Designing a nanobody against the FAD assembly factor SdhE

The target is SdhE from Gammaproteobacteria, a small protein that helps attach FAD to succinate dehydrogenase. Every structure here is modeled, and every verdict on binding is a prediction drawn from the modeled interface, not a measurement.

Target sequence: MSDIGAIELKRLRWRCRRGMRELDQLMERFLDRAFAAASDEDRALFLKVLDTEDDILWRWCMGRERPEDPALAGFVDRLLSLPP

Starting nanobody (VHH): EVQLLESGGGEVQPGGSLRLSCAASGFTVSTSQMSWYRQAPGKQREWVSVIQATGFTGYAESVKGRFTISRDNAKNTLYLQMSSLRAEDTAVYYCAKEELRGNIYEPAYWGQGTLVTVKP

The two are predicted to dock like this:
Amino acid sequence: MSDIGAIELKRLRWRCRRGMRELDQLMERFLDRAFAAASDEDRALFLKVLDTEDDILWRWCMGRERPEDPALAGFVDRLLSLPP
Amino acid sequence: EVQLLESGGGEVQPGGSLRLSCAASGFTVSTSQMSWYRQAPGKQREWVSVIQATGFTGYAESVKGRFTISRDNAKNTLYLQMSSLRAEDTAVYYCAKEELRGNIYEPAYWGQGTLVTVKP
Repeated sequence: MSDIGAIELKRLRWRCRRGMRELDQLMERFLDRAFAAASDEDRALFLKVLDTEDDILWRWCMGRERPEDPALAGFVDRLLSLPP
Repeated sequence: EVQLLESGGGEVQPGGSLRLSCAASGFTVSTSQMSWYRQAPGKQREWVSVIQATGFTGYAESVKGRFTISRDNAKNTLYLQMSSLRAEDTAVYYCAKEELRGNIYEPAYWGQGTLVTVKP
């Protein structure tokens, strides 16, 4: 489990802000509630989600399309399961 | 056999509210991906809202903040609470059970629809 400092957390939070309120809230919810305790694998999957184009991410999150990578699909399911 | 039956449509004034219901049989709503669609006269059917098996809800931009999708596990029923209704919301509303085809979710089963009319 890696230490995360205040500067790195600020950088991650900036990356969560995509300009779409629903995506912003969903990404920030994971960062706030789950990232610190997440496995290295889940942290890496979160970074892949942050690097995903907004229109693709929106389709995944709105249940229009499922990621082809099963690990990423499972992570998206866990992300969407976090309480509001 | 999968069956979906919508109800709750009717006439309402602009700014009014309606609650649509979709009674389901032959499958479990709470573990399924369920959506509402609508079709206005002369237009193509369009997606309105989804509730995913995870419980996550999503909305088309045109209805966001005014419509709320929900479900009741005990009644095996899907709902759409509509508020702040506008003339452009006039349509036949359909519930759908969605299924994954490849990586794309698509409606697999539809109800017969319930008409919502917002008076001018």

Residues are numbered sequentially along each chain, not by an antibody scheme.

The starting design lays CDR3 along the target loop running from G63 to E68. Binder N103 and Y105 make backbone-to-backbone hydrogen bonds with target R66 and R64, respectively. Binder L100 rests against target R66, binder I104 meets target E65, and binder E98 forms a salt bridge with target R64.

From CDR1, Q33 hydrogen-bonds to the target backbone at G63. In CDR2, Q52 does the same at C61, while F56 sits among the target's hydrophobic L26, M62 and L80. The framework also takes part: W47 lies against target W58 and R64, and K64 pairs with target E22. This design is the current lead at the outset.

Candidate 1. Substituting A to S at position 53, in CDR2, leaves predicted binding about the same. Neither residue keeps a steady contact with the target, so the added hydroxyl probably has little to act on. Binder Y105 picks up a contact with target E65, without evident benefit. The substitution is not kept.

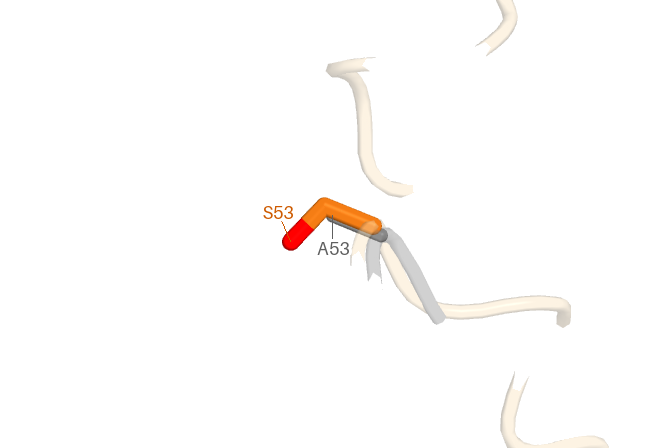
A to S at position 53, with the old side chain gray and the new one orange; target residues, blue in close-ups, are too distant to appear here. The close-ups each come from a single predicted structure, whose polar contacts are dashed; a bond that most other predictions lack is treated as absent in the text.

Candidate 2. Q to Y at position 33 and Y to T at position 105 are together predicted to weaken binding greatly. In the current lead, both binder residues hydrogen-bond to the backbone of the target loop, and the Y105 ring covers target G63 and R64. The candidate cannot be placed reliably. Losing the glutamine amide, shrinking the ring to threonine, or both could be responsible.

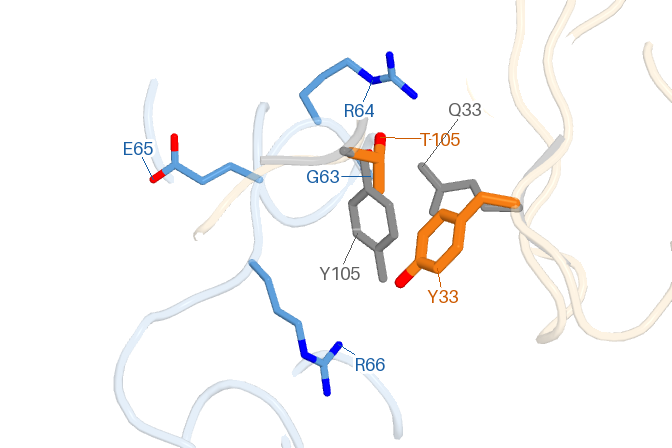
Q to Y at position 33 and Y to T at position 105, overlaid on the current lead's pose beside target G63, R64, E65 and R66.

Candidate 3. V to L at position 50 with Q to V at position 52 is strongly disfavored by the calculation. Binder V50 only grazes target M62 and R64, whereas its CDR2 neighbor Q52 bonds to the target's C61 backbone. A valine side chain cannot make that bond, and leucine needs more room at position 50. With no dependable complex to inspect, either explanation remains possible.

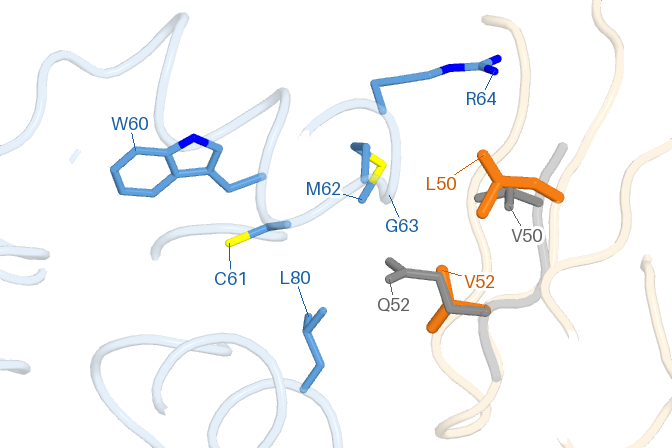
V to L at position 50 and Q to V at position 52, with target W60 through R64 and L80.

Candidate 4. Combining T to N at position 54 with L to G at position 100 is expected to reduce affinity sharply. Binder T54 lies at the fringe of target D77, L80 and S81, and binder L100 leans on target R66. The new binding position is uncertain. Glycine removes the leucine's contact surface and may loosen CDR3, though its effect cannot be separated from the asparagine's.

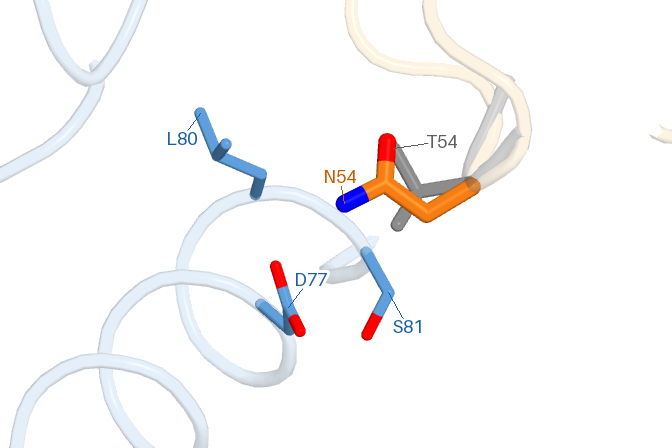
T to N at position 54, near target D77, L80 and S81.

Candidate 5. With Y to P at position 105, the nanobody is far less likely to bind, by the model. Binder Y105 offers both a ring against target G63 and R64 and a main-chain hydrogen bond to R64. Proline lacks the aromatic surface, has no backbone NH and restricts the chain's shape. That plausibly disrupts the pairing of the loops, and no convincing complex emerges.

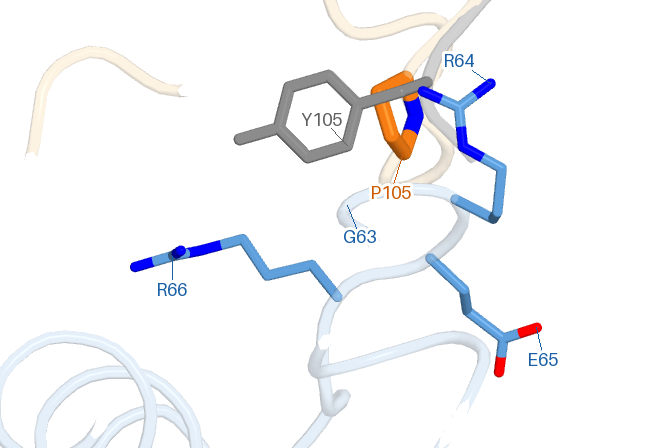
Y to P at position 105, superposed on the current lead's pose with target G63 through R66.

Candidate 6. N to G at position 103 plus Y to L at position 105 is predicted to diminish binding severely. These CDR3 residues normally pair with the target backbone at R66 and R64, and N103 also touches target E68. Both replacements could still make backbone bonds, yet the model cannot settle on a placement. The original side chains may help hold the backbone in register.

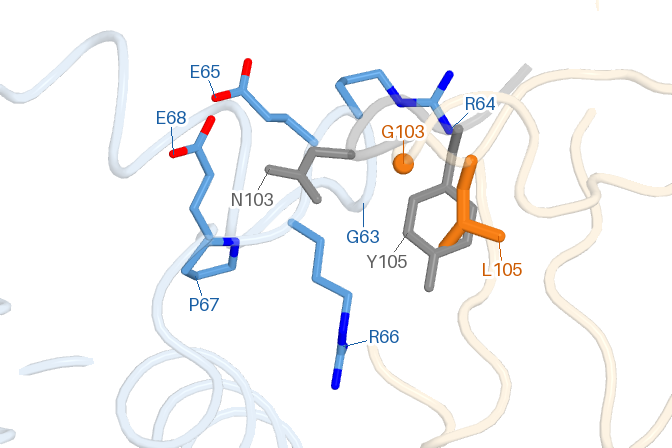
N to G at position 103 and Y to L at position 105, overlaid on the current lead's pose along target G63 through E68.

Candidate 7. E to Q at position 98, in CDR3, is predicted to strengthen binding. The salt bridge to target R64 disappears, and the glutamine only brushes target G63. Elsewhere, binder Y105 gains contact with target E65, while binder Q52 loses contact with target G63. These shifts do not clearly explain the gain. One possibility is that a neutral amide costs less to withdraw from water than a carboxylate, outweighing the lost ion pair. This candidate becomes the current lead.

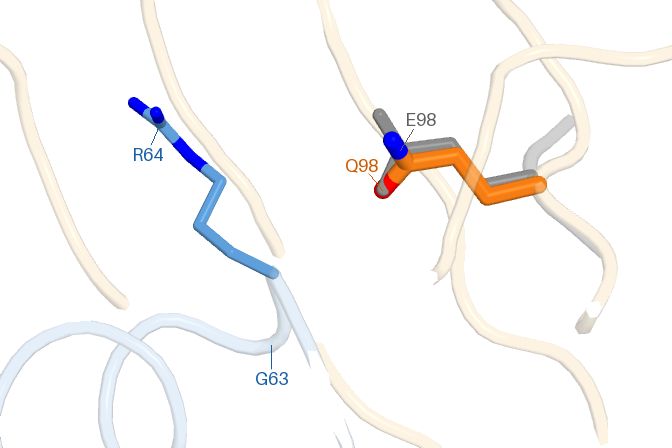
E to Q at position 98, beside target G63 and R64.

Candidate 8. The calculation heavily disfavors Q to R at position 33 combined with V to A at position 50. Binder Q33 touches target G63 and bonds to its backbone, while binder V50 lightly meets target M62. The candidate has no reliable bound arrangement. Arginine brings length and positive charge toward a target loop already carrying R64 and R66, and alanine may leave a gap.

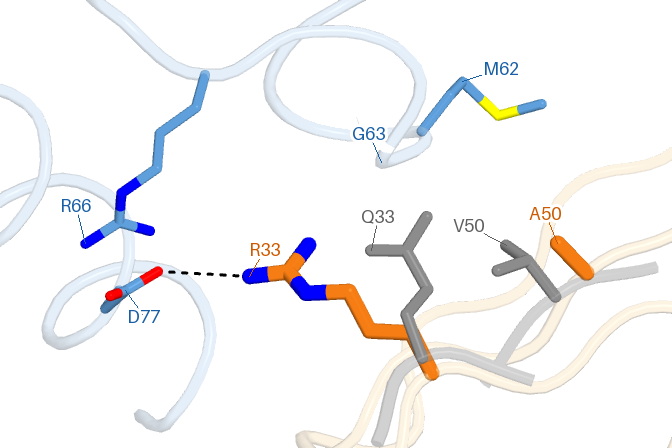
Q to R at position 33 and V to A at position 50, with target M62, G63, R66 and D77.

Candidate 9. Y to F at position 59 and N to V at position 103 make binding much less likely, by the model. Binder Y59, in CDR2, has only marginal contact with target M62. Binder N103 now bonds to the target's R66 backbone through its side chain as well as its main chain. Valine lacks the amide, which offers an explanation, but the placement is uncertain and neither substitution is tested alone.

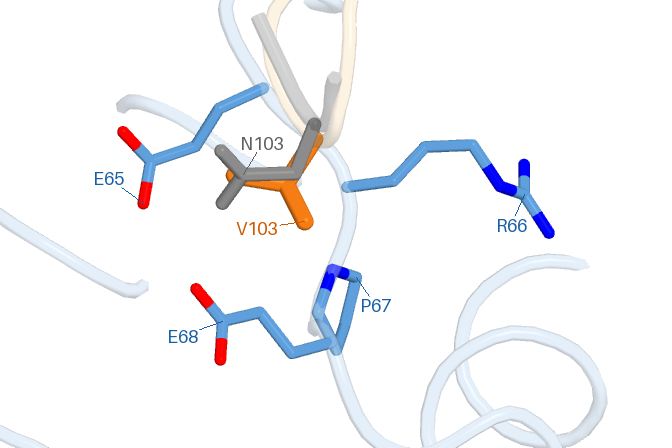
N to V at position 103, set onto the current lead's pose near target E65 through E68.

Candidate 10. L to Y at position 100 is expected to reduce affinity greatly. The binder's leucine lies against target R66, and with tyrosine the model finds no trustworthy fit. Aromatic rings often stack well on arginine, but only where geometry permits. This CDR3 site may lack room for a longer, more rigid side chain.

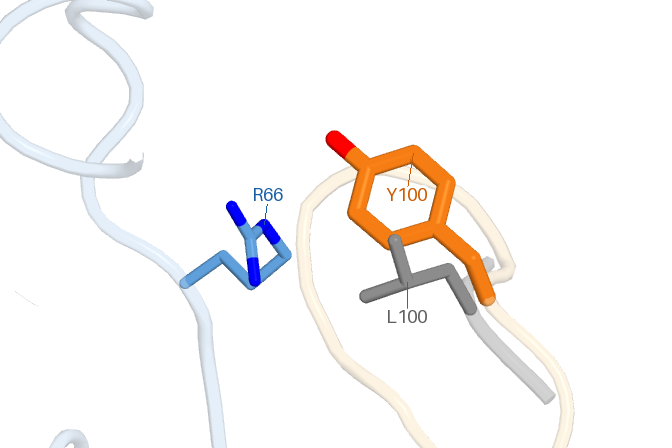
L to Y at position 100, overlaid on the current lead's pose next to target R66.

Candidate 11. Changing F to L at position 56 is predicted to weaken binding substantially. Binder F56 nestles among target L26, C61, M62 and L80, whereas the leucine candidate cannot be positioned with confidence. Leucine is still hydrophobic, so the result suggests that this patch needs the reach or flat face of a ring.

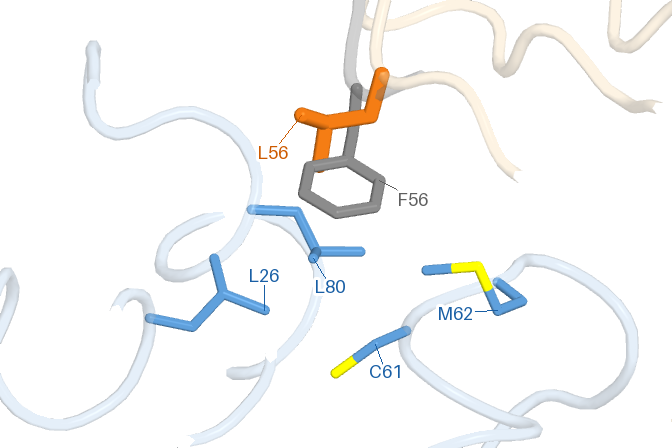
F to L at position 56, among target L26, C61, M62 and L80.

Candidate 12. T to I at position 54 together with Y to L at position 105 is strongly disfavored by the calculation. In the current lead, binder T54 touches target D77, and binder Y105 spans target G63 through R66. No dependable complex results. Every candidate so far that replaces Y105 fares badly, which casts suspicion on losing the ring without clearing the isoleucine.

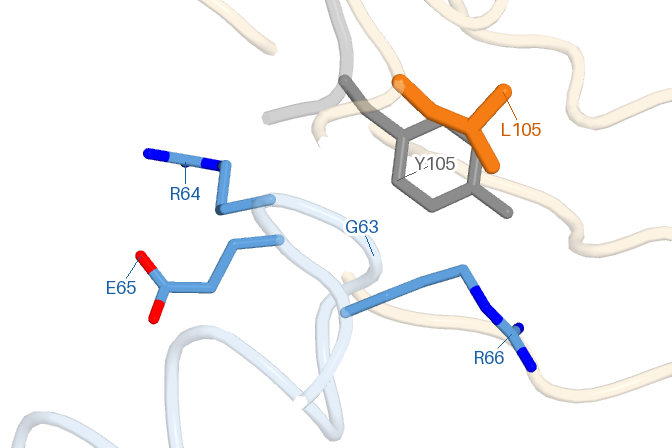
Y to L at position 105, superposed on the current lead's pose with target G63 through R66.

Candidate 13. Q to R at position 52 together with A to S at position 53 is predicted to boost binding. Where glutamine bonds to the target backbone at C61, arginine reaches both W60 and C61 and rests against target G63. Its guanidinium group is well suited to donating hydrogen bonds to neighboring carbonyls. Binder V50 also closes onto target M62. Binder S53 makes no lasting contact and was neutral alone in the starting design, so arginine is the likelier contributor. Both substitutions join Q98 in the current lead.

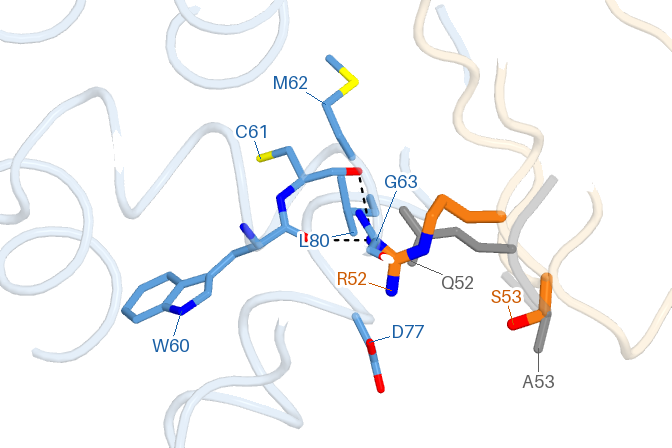
Q to R at position 52 and A to S at position 53, with target W60 through G63, D77 and L80.

Candidate 14. T to M at position 54 with G to A at position 58 is expected to enhance affinity. The binder's threonine by now touches target D77 and L80, and the longer, flexible methionine extends along that helix to S81. Alanine's methyl group turns a glancing approach to target M62 into a steady contact. Binder F56 trades target M62 for W58, and binder Q33 keeps only its hydrogen bond to target G63. Better filling of the CDR2 interface may explain the gain, though neither substitution is isolated. Both are carried into the current lead.

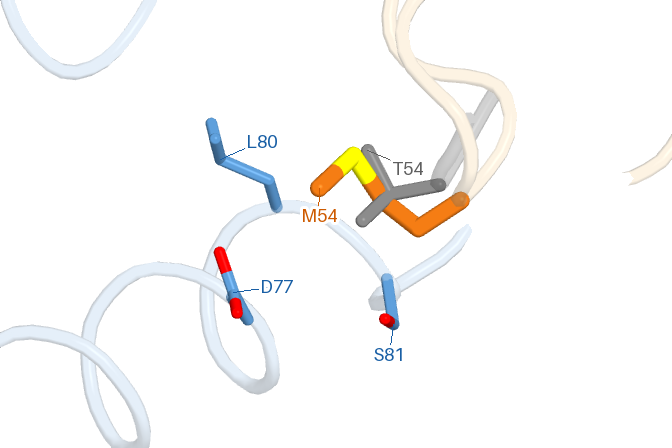
T to M at position 54, beside target D77, L80 and S81.

Candidate 15. V to K at position 50 is predicted to diminish binding sharply. The binder's valine sits against target M62, and the lysine candidate has no well-defined placement. Lysine would put a long, charged side chain beside a nonpolar one, probably with poor access to water.

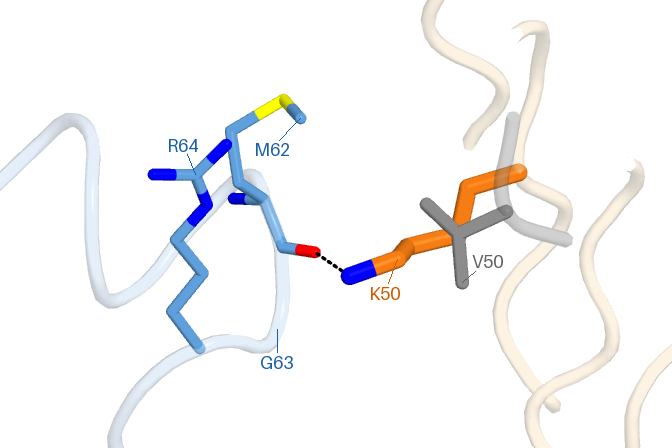
V to K at position 50, near target M62, G63 and R64.

Candidate 16. V to W at position 50 leaves the nanobody far less likely to bind, by the model. The valine's contact with target M62 gives way to an uncertain complex. Since an uncharged, largely hydrophobic residue fails as lysine does, limited space is a plausible common cause.

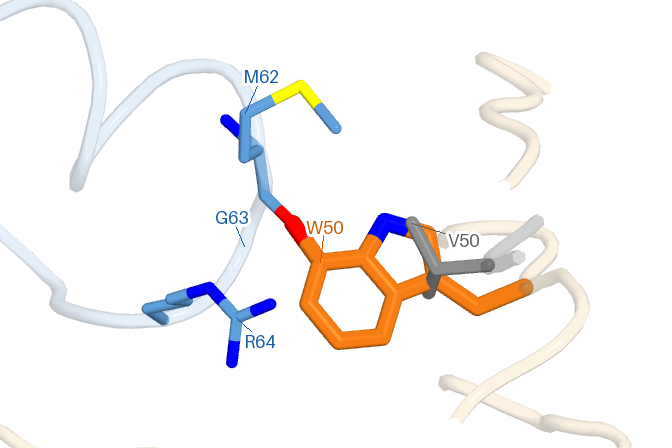
V to W at position 50, near target M62, G63 and R64.

Candidate 17. The calculation strongly disfavors N to H at position 103. Like asparagine, the binder's histidine keeps the main-chain hydrogen bond with target R66 and the contact with target E68. The contacts therefore do not explain the loss, a reminder that keeping the same partners does not guarantee the same predicted affinity.

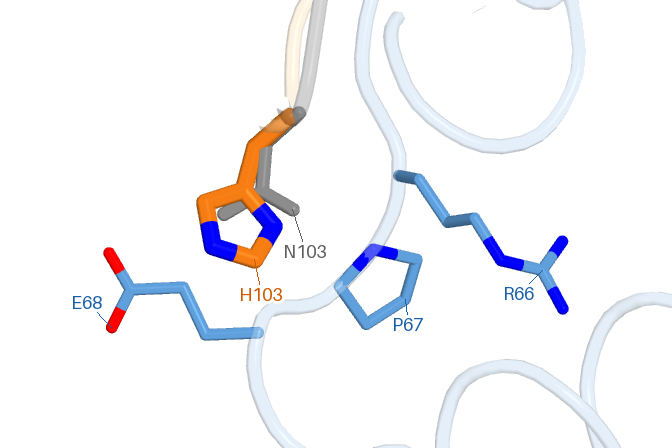
N to H at position 103, with target R66, P67 and E68.

Candidate 18. F to Y at position 56 leaves expected affinity essentially unchanged. The binder's ring stays against target C61 and L80 while exchanging target W58 for L26. Set beside the leucine result, this suggests that the aromatic ring matters and an added hydroxyl is tolerated. The current lead keeps phenylalanine.

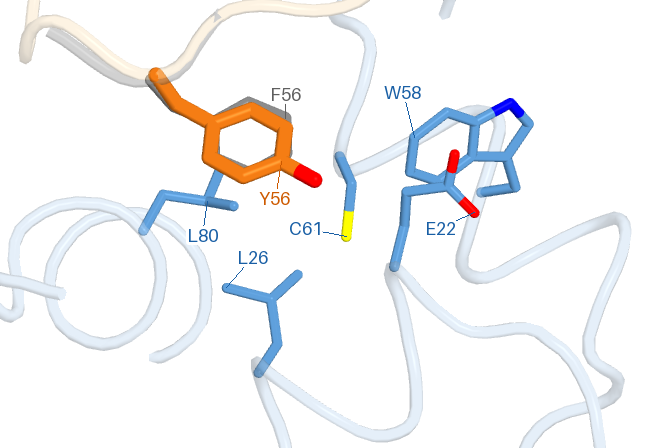
F to Y at position 56, with target E22, L26, W58, C61 and L80.

Candidate 19. M to H at position 54 plus N to K at position 103 is predicted to weaken binding greatly. Binder M54 lies along target D77, L80 and S81, and binder N103 meets target R66 and E68. Histidine may follow the helix less readily, and lysine could be repelled by target R66 despite the nearby E68. Without a reliable structure, both ideas remain conjecture. The current lead stands.

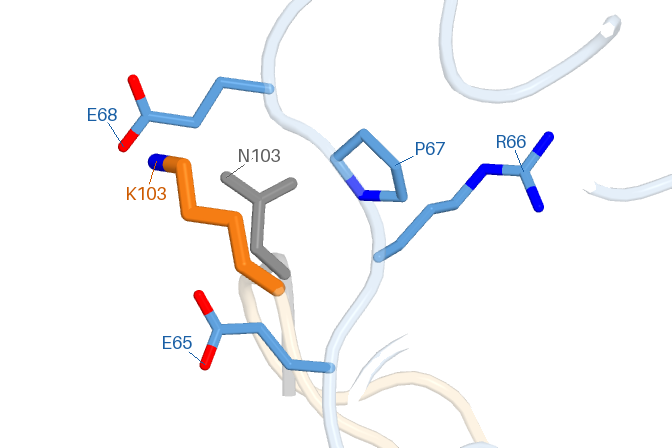
N to K at position 103, overlaid on the current lead's pose near target E65 through E68.

The best design overall is candidate 14: EVQLLESGGGEVQPGGSLRLSCAASGFTVSTSQMSWYRQAPGKQREWVSVIRSMGFTAYAESVKGRFTISRDNAKNTLYLQMSSLRAEDTAVYYCAKQELRGNIYEPAYWGQGTLVTVKP

It carries Q to R at position 52, A to S at position 53, T to M at position 54, G to A at position 58 and E to Q at position 98. It is predicted to bind far more strongly than the starting design, and its interface is modeled with confidence.

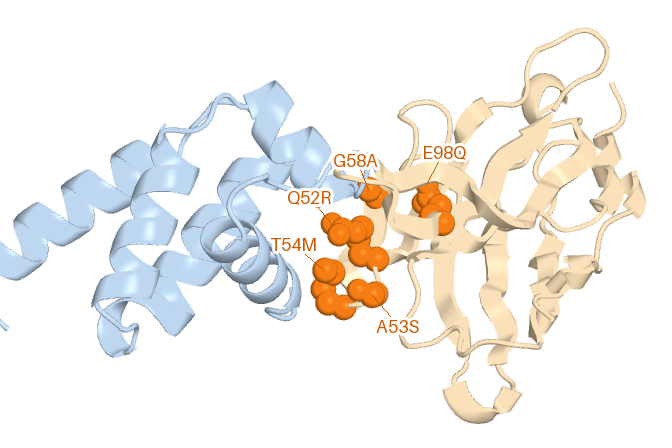
The whole final complex, with the target pale blue, the binder pale orange and the side chains that differ from the start as orange spheres.

The predictions favor a binder that follows the backbone of SdhE from W60 into the G63 to E68 loop. In CDR3, that means asparagine at position 103 and tyrosine at 105 for backbone pairing, with L100 and I104 lying against target R66 and E65. Neutral glutamine is preferred to glutamate at binder position 98, even at the cost of a salt bridge. Binder Q33 and R52 add side-chain hydrogen bonds to the target backbone, with the arginine accommodated despite the like charge of nearby target R66.

Around target M62 and L80, the predictions favor closely fitted nonpolar side chains: a compact valine at binder position 50, an aromatic ring at 56, and the combination of methionine at 54 with alanine at 58. Position 53 appears indifferent between alanine and serine. Framework W47, against target M62 and R64, and framework K64, paired with target E22, complete the modeled interface, though neither is varied.

The changes to avoid, by these predictions, are bulk or charge at binder position 50, leucine at 56, tyrosine at 100, and replacement of N103 or Y105. Replacing Q33 also looks risky, although that evidence, like much of that for positions 103 and 105, comes from paired substitutions.